# Side-chain changes in a minibinder against a LUD domain-containing protein

The target is a LUD domain-containing protein from unclassified Flavobacteriales: MSFIDRLKIVAGITKNDSTNAYEANNLEVSKDDPVDVIFAKKLIQNNGIFFYCDKKENLIKTMQALNKKLKINTIYCTEQRLQNLLEKSDIEYNSENYTSCDAIISSCEYLIAHHGKIMLSSKQLGSNAIKNLPKEHIVVAYTSQIVKNLNDAMSGINTRYIDNLPSTITTIASSREHNNNNILEGNIKNISVLLIEDFQDQKLI

The starting design is a helical minibinder of 83 residues: MSEEEELKLEQKKFFREMLLFLHSHLQIVELLGDEEAKKVDLDKLAKMADKAAKAKSLKEFRREAKKFYKKFGKGFSFVKNFI

Modelled complex:
Amino acid sequence: MSFIDRLKIVAGITKNDSTNAYEANNLEVSKDDPVDVIFAKKLIQNNGIFFYCDKKENLIKTMQALNKKLKINTIYCTEQRLQNLLEKSDIEYNSENYTSCDAIISSCEYLIAHHGKIMLSSKQLGSNAIKNLPKEHIVVAYTSQIVKNLNDAMSGINTRYIDNLPSTITTIASSREHNNNNILEGNIKNISVLLIEDFQDQKLI
Amino acid sequence: MSEEEELKLEQKKFFREMLLFLHSHLQIVELLGDEEAKKVDLDKLAKMADKAAKAKSLKEFRREAKKFYKKFGKGFSFVKNFI
């Protein structure tokens, strides 16, 4: 079996004979999948949107294309660093009034691989209740924020915020999972994840 | 760590990046309808990656991986200031 064939099998990618184009048809998690691949598959299975942005230019281009696809006029954004991204992307944002916005953009605390969920805290939400925020939710996250499960995420919160825990911690998901985790309706969102990578020497070989 | 172990580790990291790229790329083509993304020849991309995956030394791996990254773009620092 060639490397190409193995890559296609592990990615769940097949070539459509009628269009001669590749399609992702099998998103079953393999026992050997890396944690970030597990997250991507679970998010897509839950009808979330997943992008891997290997360059700053690609992040901006992807933001612009996503904004156009989702027909977003104004994004709610309270995080200065994300406001800078939106400005460079020529996307209008409102930092004060979410009721006039078609979507919210935020960072996250963690991406939870085994459930395709995203952990948010008051660091992202401020005093806002998640149920009141726009259903369209764009998350910008690092691959290093991906953890296996909720326990690892909570452990990370405790380590990162010793003596200064966020006032609220919650999770959002793109759908109720088939295993029925009883997630609140207000925590079901239309989620797009823009996953970014730190370009270090070990990645460029 | 021995050179053989380091080679396997770097090849594993490279394979992980290819999987992330493939899933993202198919979303860009399918959901966004990006005409530039449709032009990317995934068979050619996979053939170039195959040379790095078949490498038997760190020197060979790094040479082939560098060719791959040159063709499909260098990474740049993550935008930590955006998060």

Binder helix 1 lies across a target strand running from I49 to Y52 and the neighbouring helical residues D36, V37, K41 and I44. Together with binder helix 3, it also holds the target's N-terminal helix, whose hydrophobic face includes F3, I4 and L7. All structures and binding outcomes here are computed, not measured.

Each variant is compared with the baseline, the best design up to that point. Mutations always refer to the binder.

## F61I

F61, in binder helix 4, rests against the target's last residue, I205. With isoleucine in its place, predicted affinity falls sharply, and the baseline stands. No reliable pose emerges, so contacts cannot explain the loss, though the ring may help support the binder's fold.

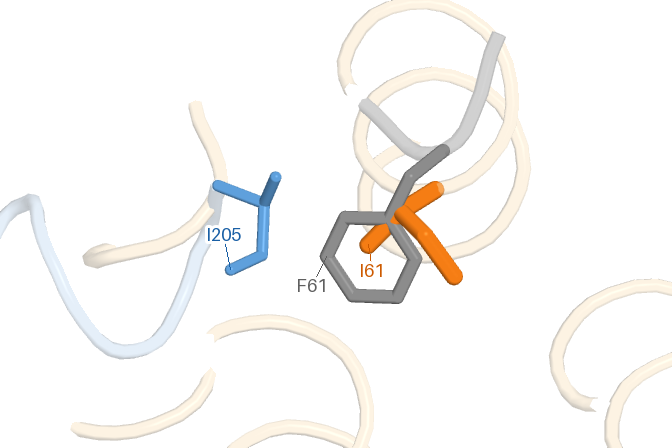
F61I laid onto the baseline pose near target I205, with the old side chain gray, the new one orange and target residues blue. Each close-up shows one of several predicted models, with close polar atoms joined by dashes; the text goes by what most predictions agree on, which may be fewer bonds.

## F21R and S24W

In binder helix 1, F21 grazes target Y52, while S24 sits against target F50, F51 and Y52 and hydrogen-bonds to the Y52 backbone. The pair ranks far lower and is dropped. This variant cannot be placed on the target with confidence. Tryptophan plausibly overfills the serine's space, but the arginine may also contribute.

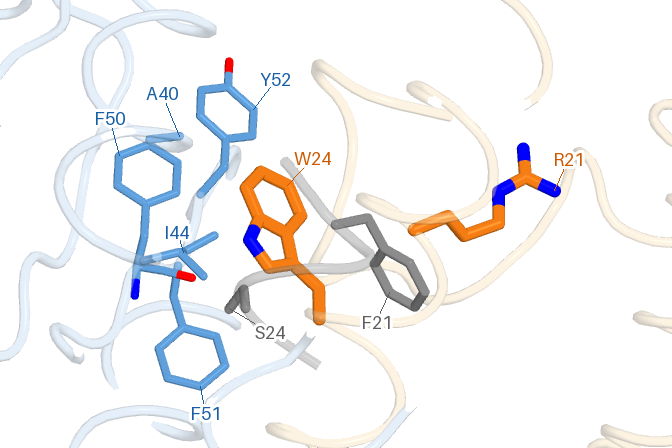
S24W and F21R with target A40, I44, F50, F51 and Y52.

## F15E

Binder F15, in helix 1, contacts F3, R6, L7 and V10 on the target's N-terminal helix. Glutamate comes out far ahead in the prediction and joins the baseline.

E15 touches only target F3, and the pose shifts. Binder H23 and L26 gain target V10, and binder L42 gains target A11, while binder L19 loses both. The benefit may come from this repacking more than from the glutamate's own contact.

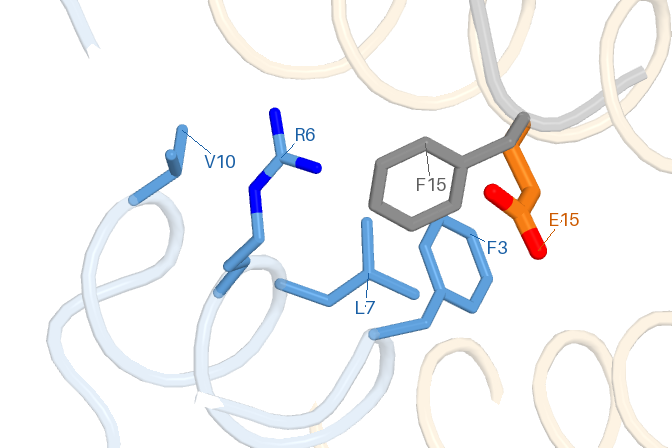
F15E with target F3, R6, L7 and V10.

## I28L

Further along helix 1, binder I28 leans on target F51. Predicted binding is essentially unchanged with leucine, so isoleucine stays. L28 meets the same ring, suggesting that either aliphatic shape serves.

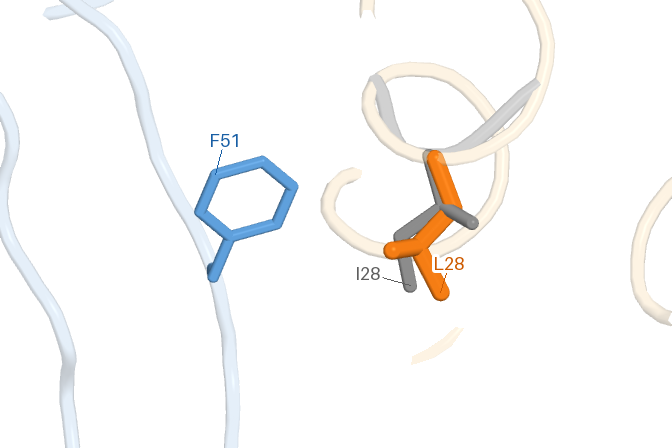
I28L beside target F51.

## E17A

Binder E17, in helix 1, holds its negative charge close to that of target E197. Alanine is expected to enhance affinity and is carried forward. A17 only brushes target Y52, so relief of charge repulsion is the likely reason. Elsewhere, binder S77 gains a hydrogen bond to target D54.

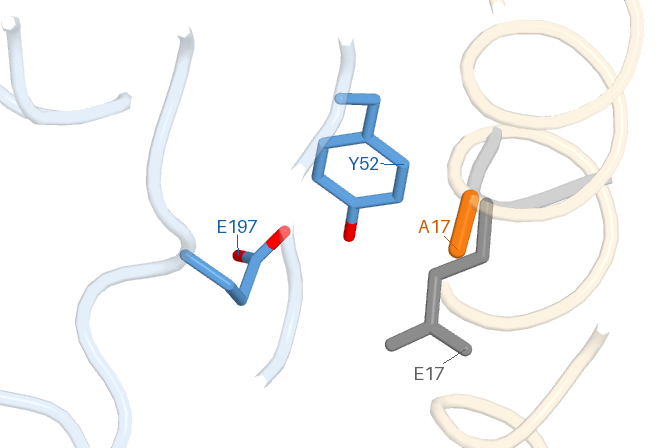
E17A with target Y52 and E197.

## L31V

Near the end of helix 1, binder L31 touches target I49, and its backbone hydrogen-bonds to target K69. Predicted affinity rises with valine, which enters the baseline. V31 keeps the I49 contact without the hydrogen bond, and binder Q27 gains packing against target F50. The shorter side chain may let the helix settle better against the strand.

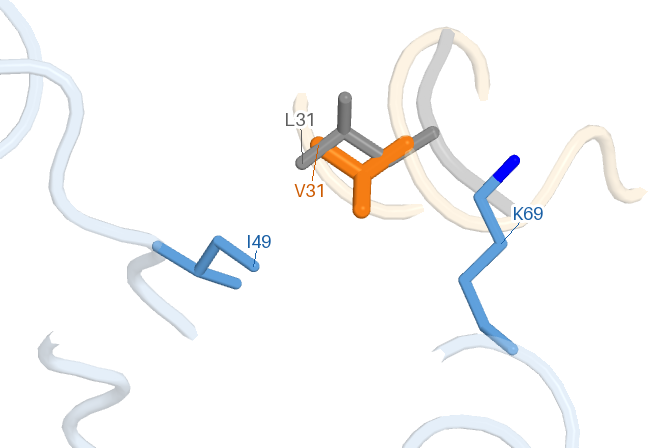
L31V with target I49 and K69.

## L42Y

L42, in binder helix 3, contacts target A11. The tyrosine variant ranks about level and is not kept. Its ring reaches target I13 as well as A11, but the extra contact apparently adds little.

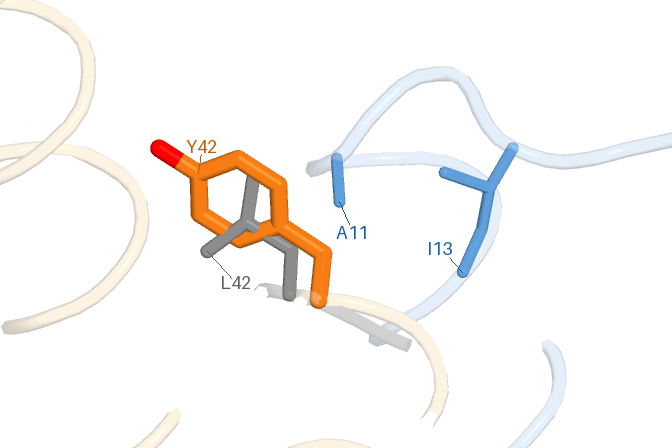
L42Y with target A11 and I13.

## E15W and A46V

Binder E15 touches target F3, and binder A46, in helix 3, touches target L7. Mutating both leaves predicted affinity about the same, and the baseline holds.

W15 reaches target F3, R6 and P34, while V46 meets target I4 and L7. The two effects could offset each other, but the result cautions against reading F15E as a requirement for charge or a ban on aromatic rings.

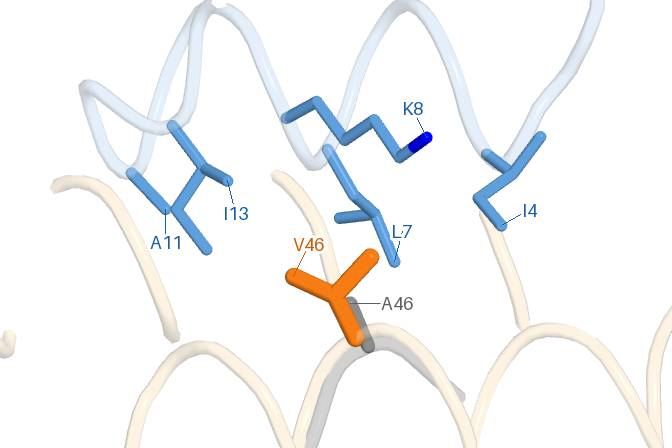
A46V with target I4, L7, K8, A11 and I13.

## L32H

Binder L32, in helix 1, nestles among target F51, A65 and K69. Histidine comes out behind in the prediction, so leucine remains. H32 has the same neighbours, which suggests a chemical mismatch: a polar ring suits this largely nonpolar patch less well than leucine does.

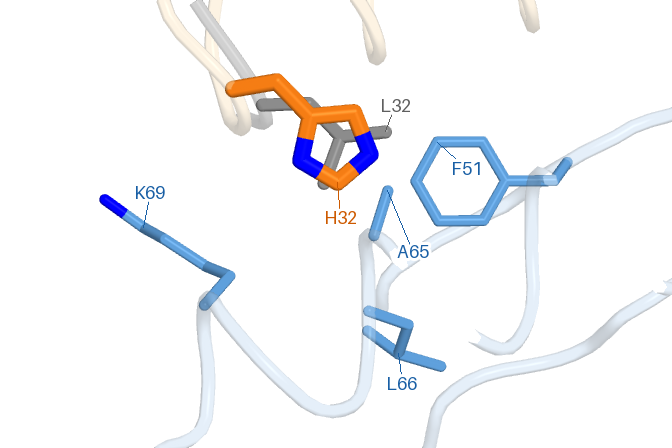
L32H with target F51, A65, L66 and K69.

## S24M

Binder S24 lies against target F50, F51 and Y52, bonded to the Y52 backbone. With methionine as the only mutation, predicted binding is greatly reduced, and serine is retained.

M24 loses the hydrogen bond and only skims F50 and Y52. The pose shifts, and binder H23 loses target V10 and F50. A long side chain probably cannot fit where helix and strand approach so closely.

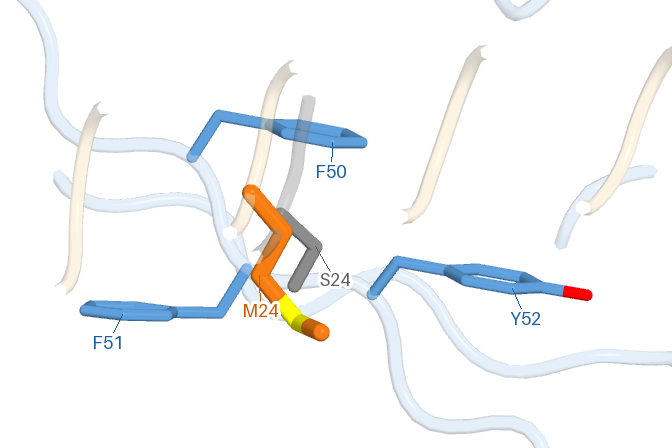
S24M with target F50, F51 and Y52.

## Q27W

Binder Q27, a helical turn beyond S24, contacts target I44, F50 and F51 and hydrogen-bonds to the F50 backbone. The tryptophan variant ranks much lower and is set aside.

W27 touches target I44, I49 and F50 but makes no such bond, and binder M18 and L19 lose target L7. The rigid indole likely disturbs the seating of helix 1.

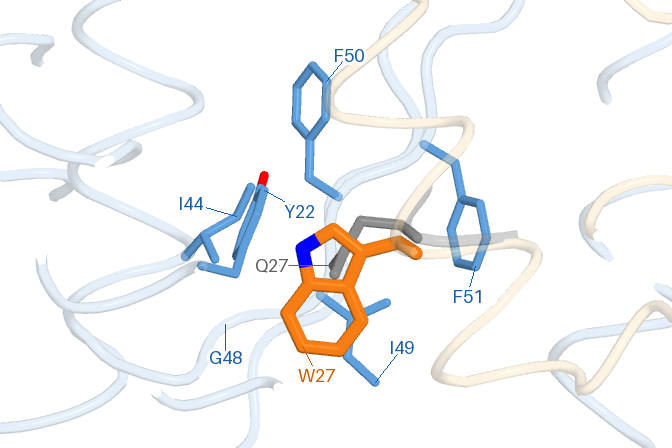
Q27W with target I44, I49, F50 and F51 among its neighbours.

## F78M

In binder helix 5, F78 lies against target D54 and bonds to it through the binder backbone. Methionine makes no appreciable difference to predicted affinity and is not adopted. Both interactions persist, so neither seems to need the ring.

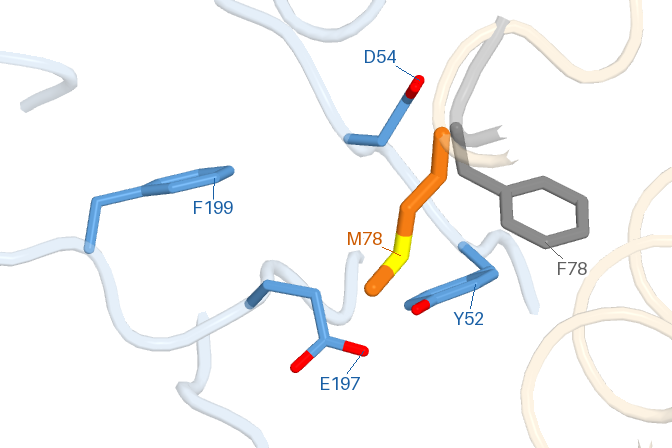
F78M with target Y52, D54, E197 and F199.

## A46T

Binder A46 contacts target L7 from helix 3. Threonine comes out about even in the prediction, leaving alanine in place. T46 keeps L7 and adds target I13. As with valine, there appears to be room for a small branched side chain but little reward.

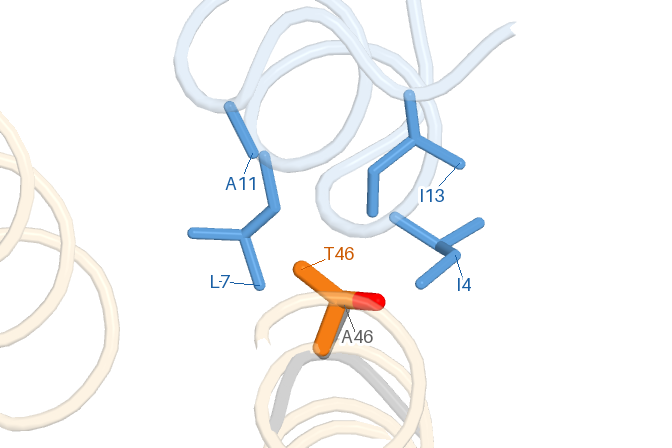
A46T with target I4, L7, A11 and I13.

## F21Y and S24Q

In the current baseline, binder F21 touches target Y52 and D54, and binder S24 keeps its hold on the strand from F50 to Y52. Predicted affinity drops steeply for the pair, and neither mutation is kept.

Y21 adds a hydrogen bond to target D54, while binder F78 loses its packing there. Q24 still bonds to the target Y52 backbone but loses F50. The mutations are not separated here, although the result fits a size limit at position 24 that a hydrogen bond cannot overcome.

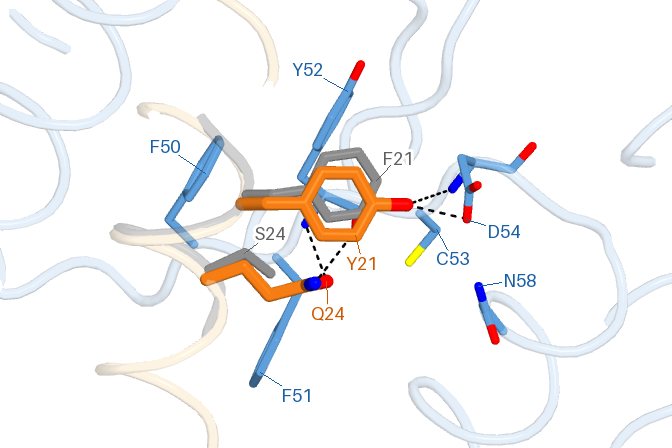
S24Q and F21Y with target F50 through D54 and N58.

## Q27M and D50I

Binder Q27 meets target I44, F50 and F51 and bonds to the F50 backbone, while binder D50, in helix 3, touches target I4. Together, the mutations leave predicted binding about unchanged, and the baseline stays.

Binder I50 keeps the I4 contact. M27 gives up the hydrogen bond but adds target Y22 and I49 to the glutamine's packing partners. Unless D50I masks a cost, a flexible chain may replace that bond with packing in a way that tryptophan cannot.

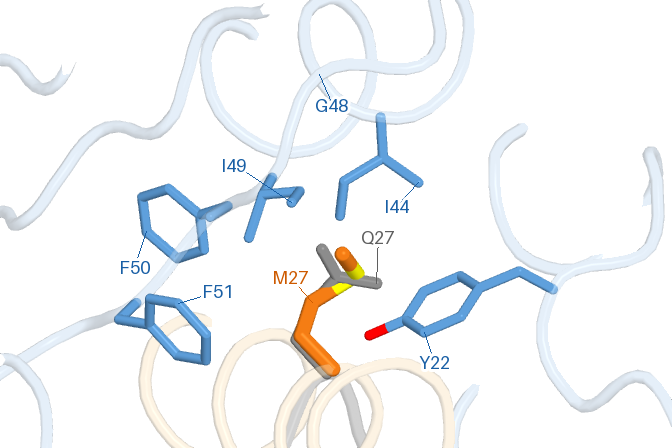
Q27M with target Y22, I44 and G48 through F51.

## F21G and F68L

Binder F21 rests on target Y52 and D54, whereas F68, in binder helix 4, has no consistent target contact. The double variant ranks higher and becomes the baseline.

G21 scarcely reaches target Y52, and L68 still has no regular partner. Binder A17 now lies against target Y52, and binder L22 gains target A11. Removing the ring at position 21 may let helix 1 sit closer, but F68L could act through the binder's own packing, so neither earns the credit alone.

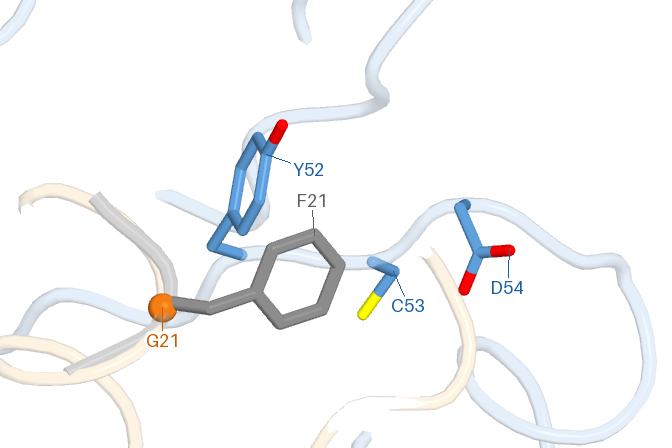
F21G with target Y52, C53 and D54.

## The design with F15E, E17A, F21G, L31V and F68L

The best design overall ranks far above the start and has a confidently predicted interface: MSEEEELKLEQKKFERAMLLGLHSHLQIVEVLGDEEAKKVDLDKLAKMADKAAKAKSLKEFRREAKKLYKKFGKGFSFVKNFI

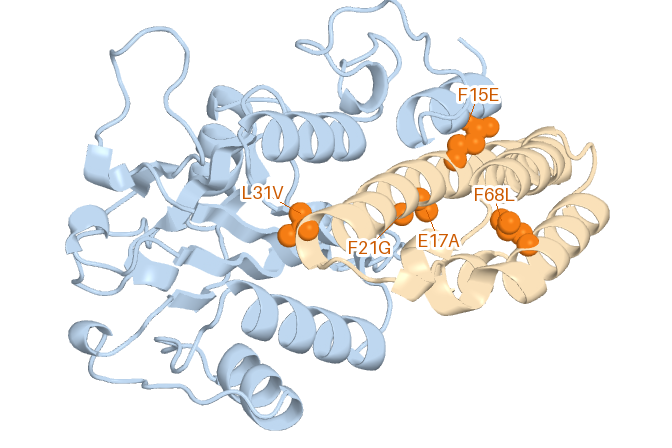
The whole final complex, with the target pale blue, the binder pale orange and side chains that differ from the start as orange spheres.

## What the predictions favor

Binder helix 1 carries most of the interface. The predictions favor a small serine at position 24, bonded to the target's Y52 backbone, and glutamine at 27, bonded to its F50 backbone, with methionine a possible alternative at 27. Aliphatic side chains suit the end of this helix: isoleucine or leucine at 28, valine over leucine at 31, and leucine at 32.

Near the target's acidic D36 and E197, binder R16 keeps its salt bridges, though it is never varied, and alanine is preferred at 17. Against the target's N-terminal helix, glutamate is strongly favored over phenylalanine at 15, while extra bulk at 42 or 46 brings no evident gain. Glycine at 21 is supported only together with leucine at 68.

The predictions argue against a large side chain at binder position 24, tryptophan at 27, histidine at 32, a negative charge at 17, and isoleucine in place of F61.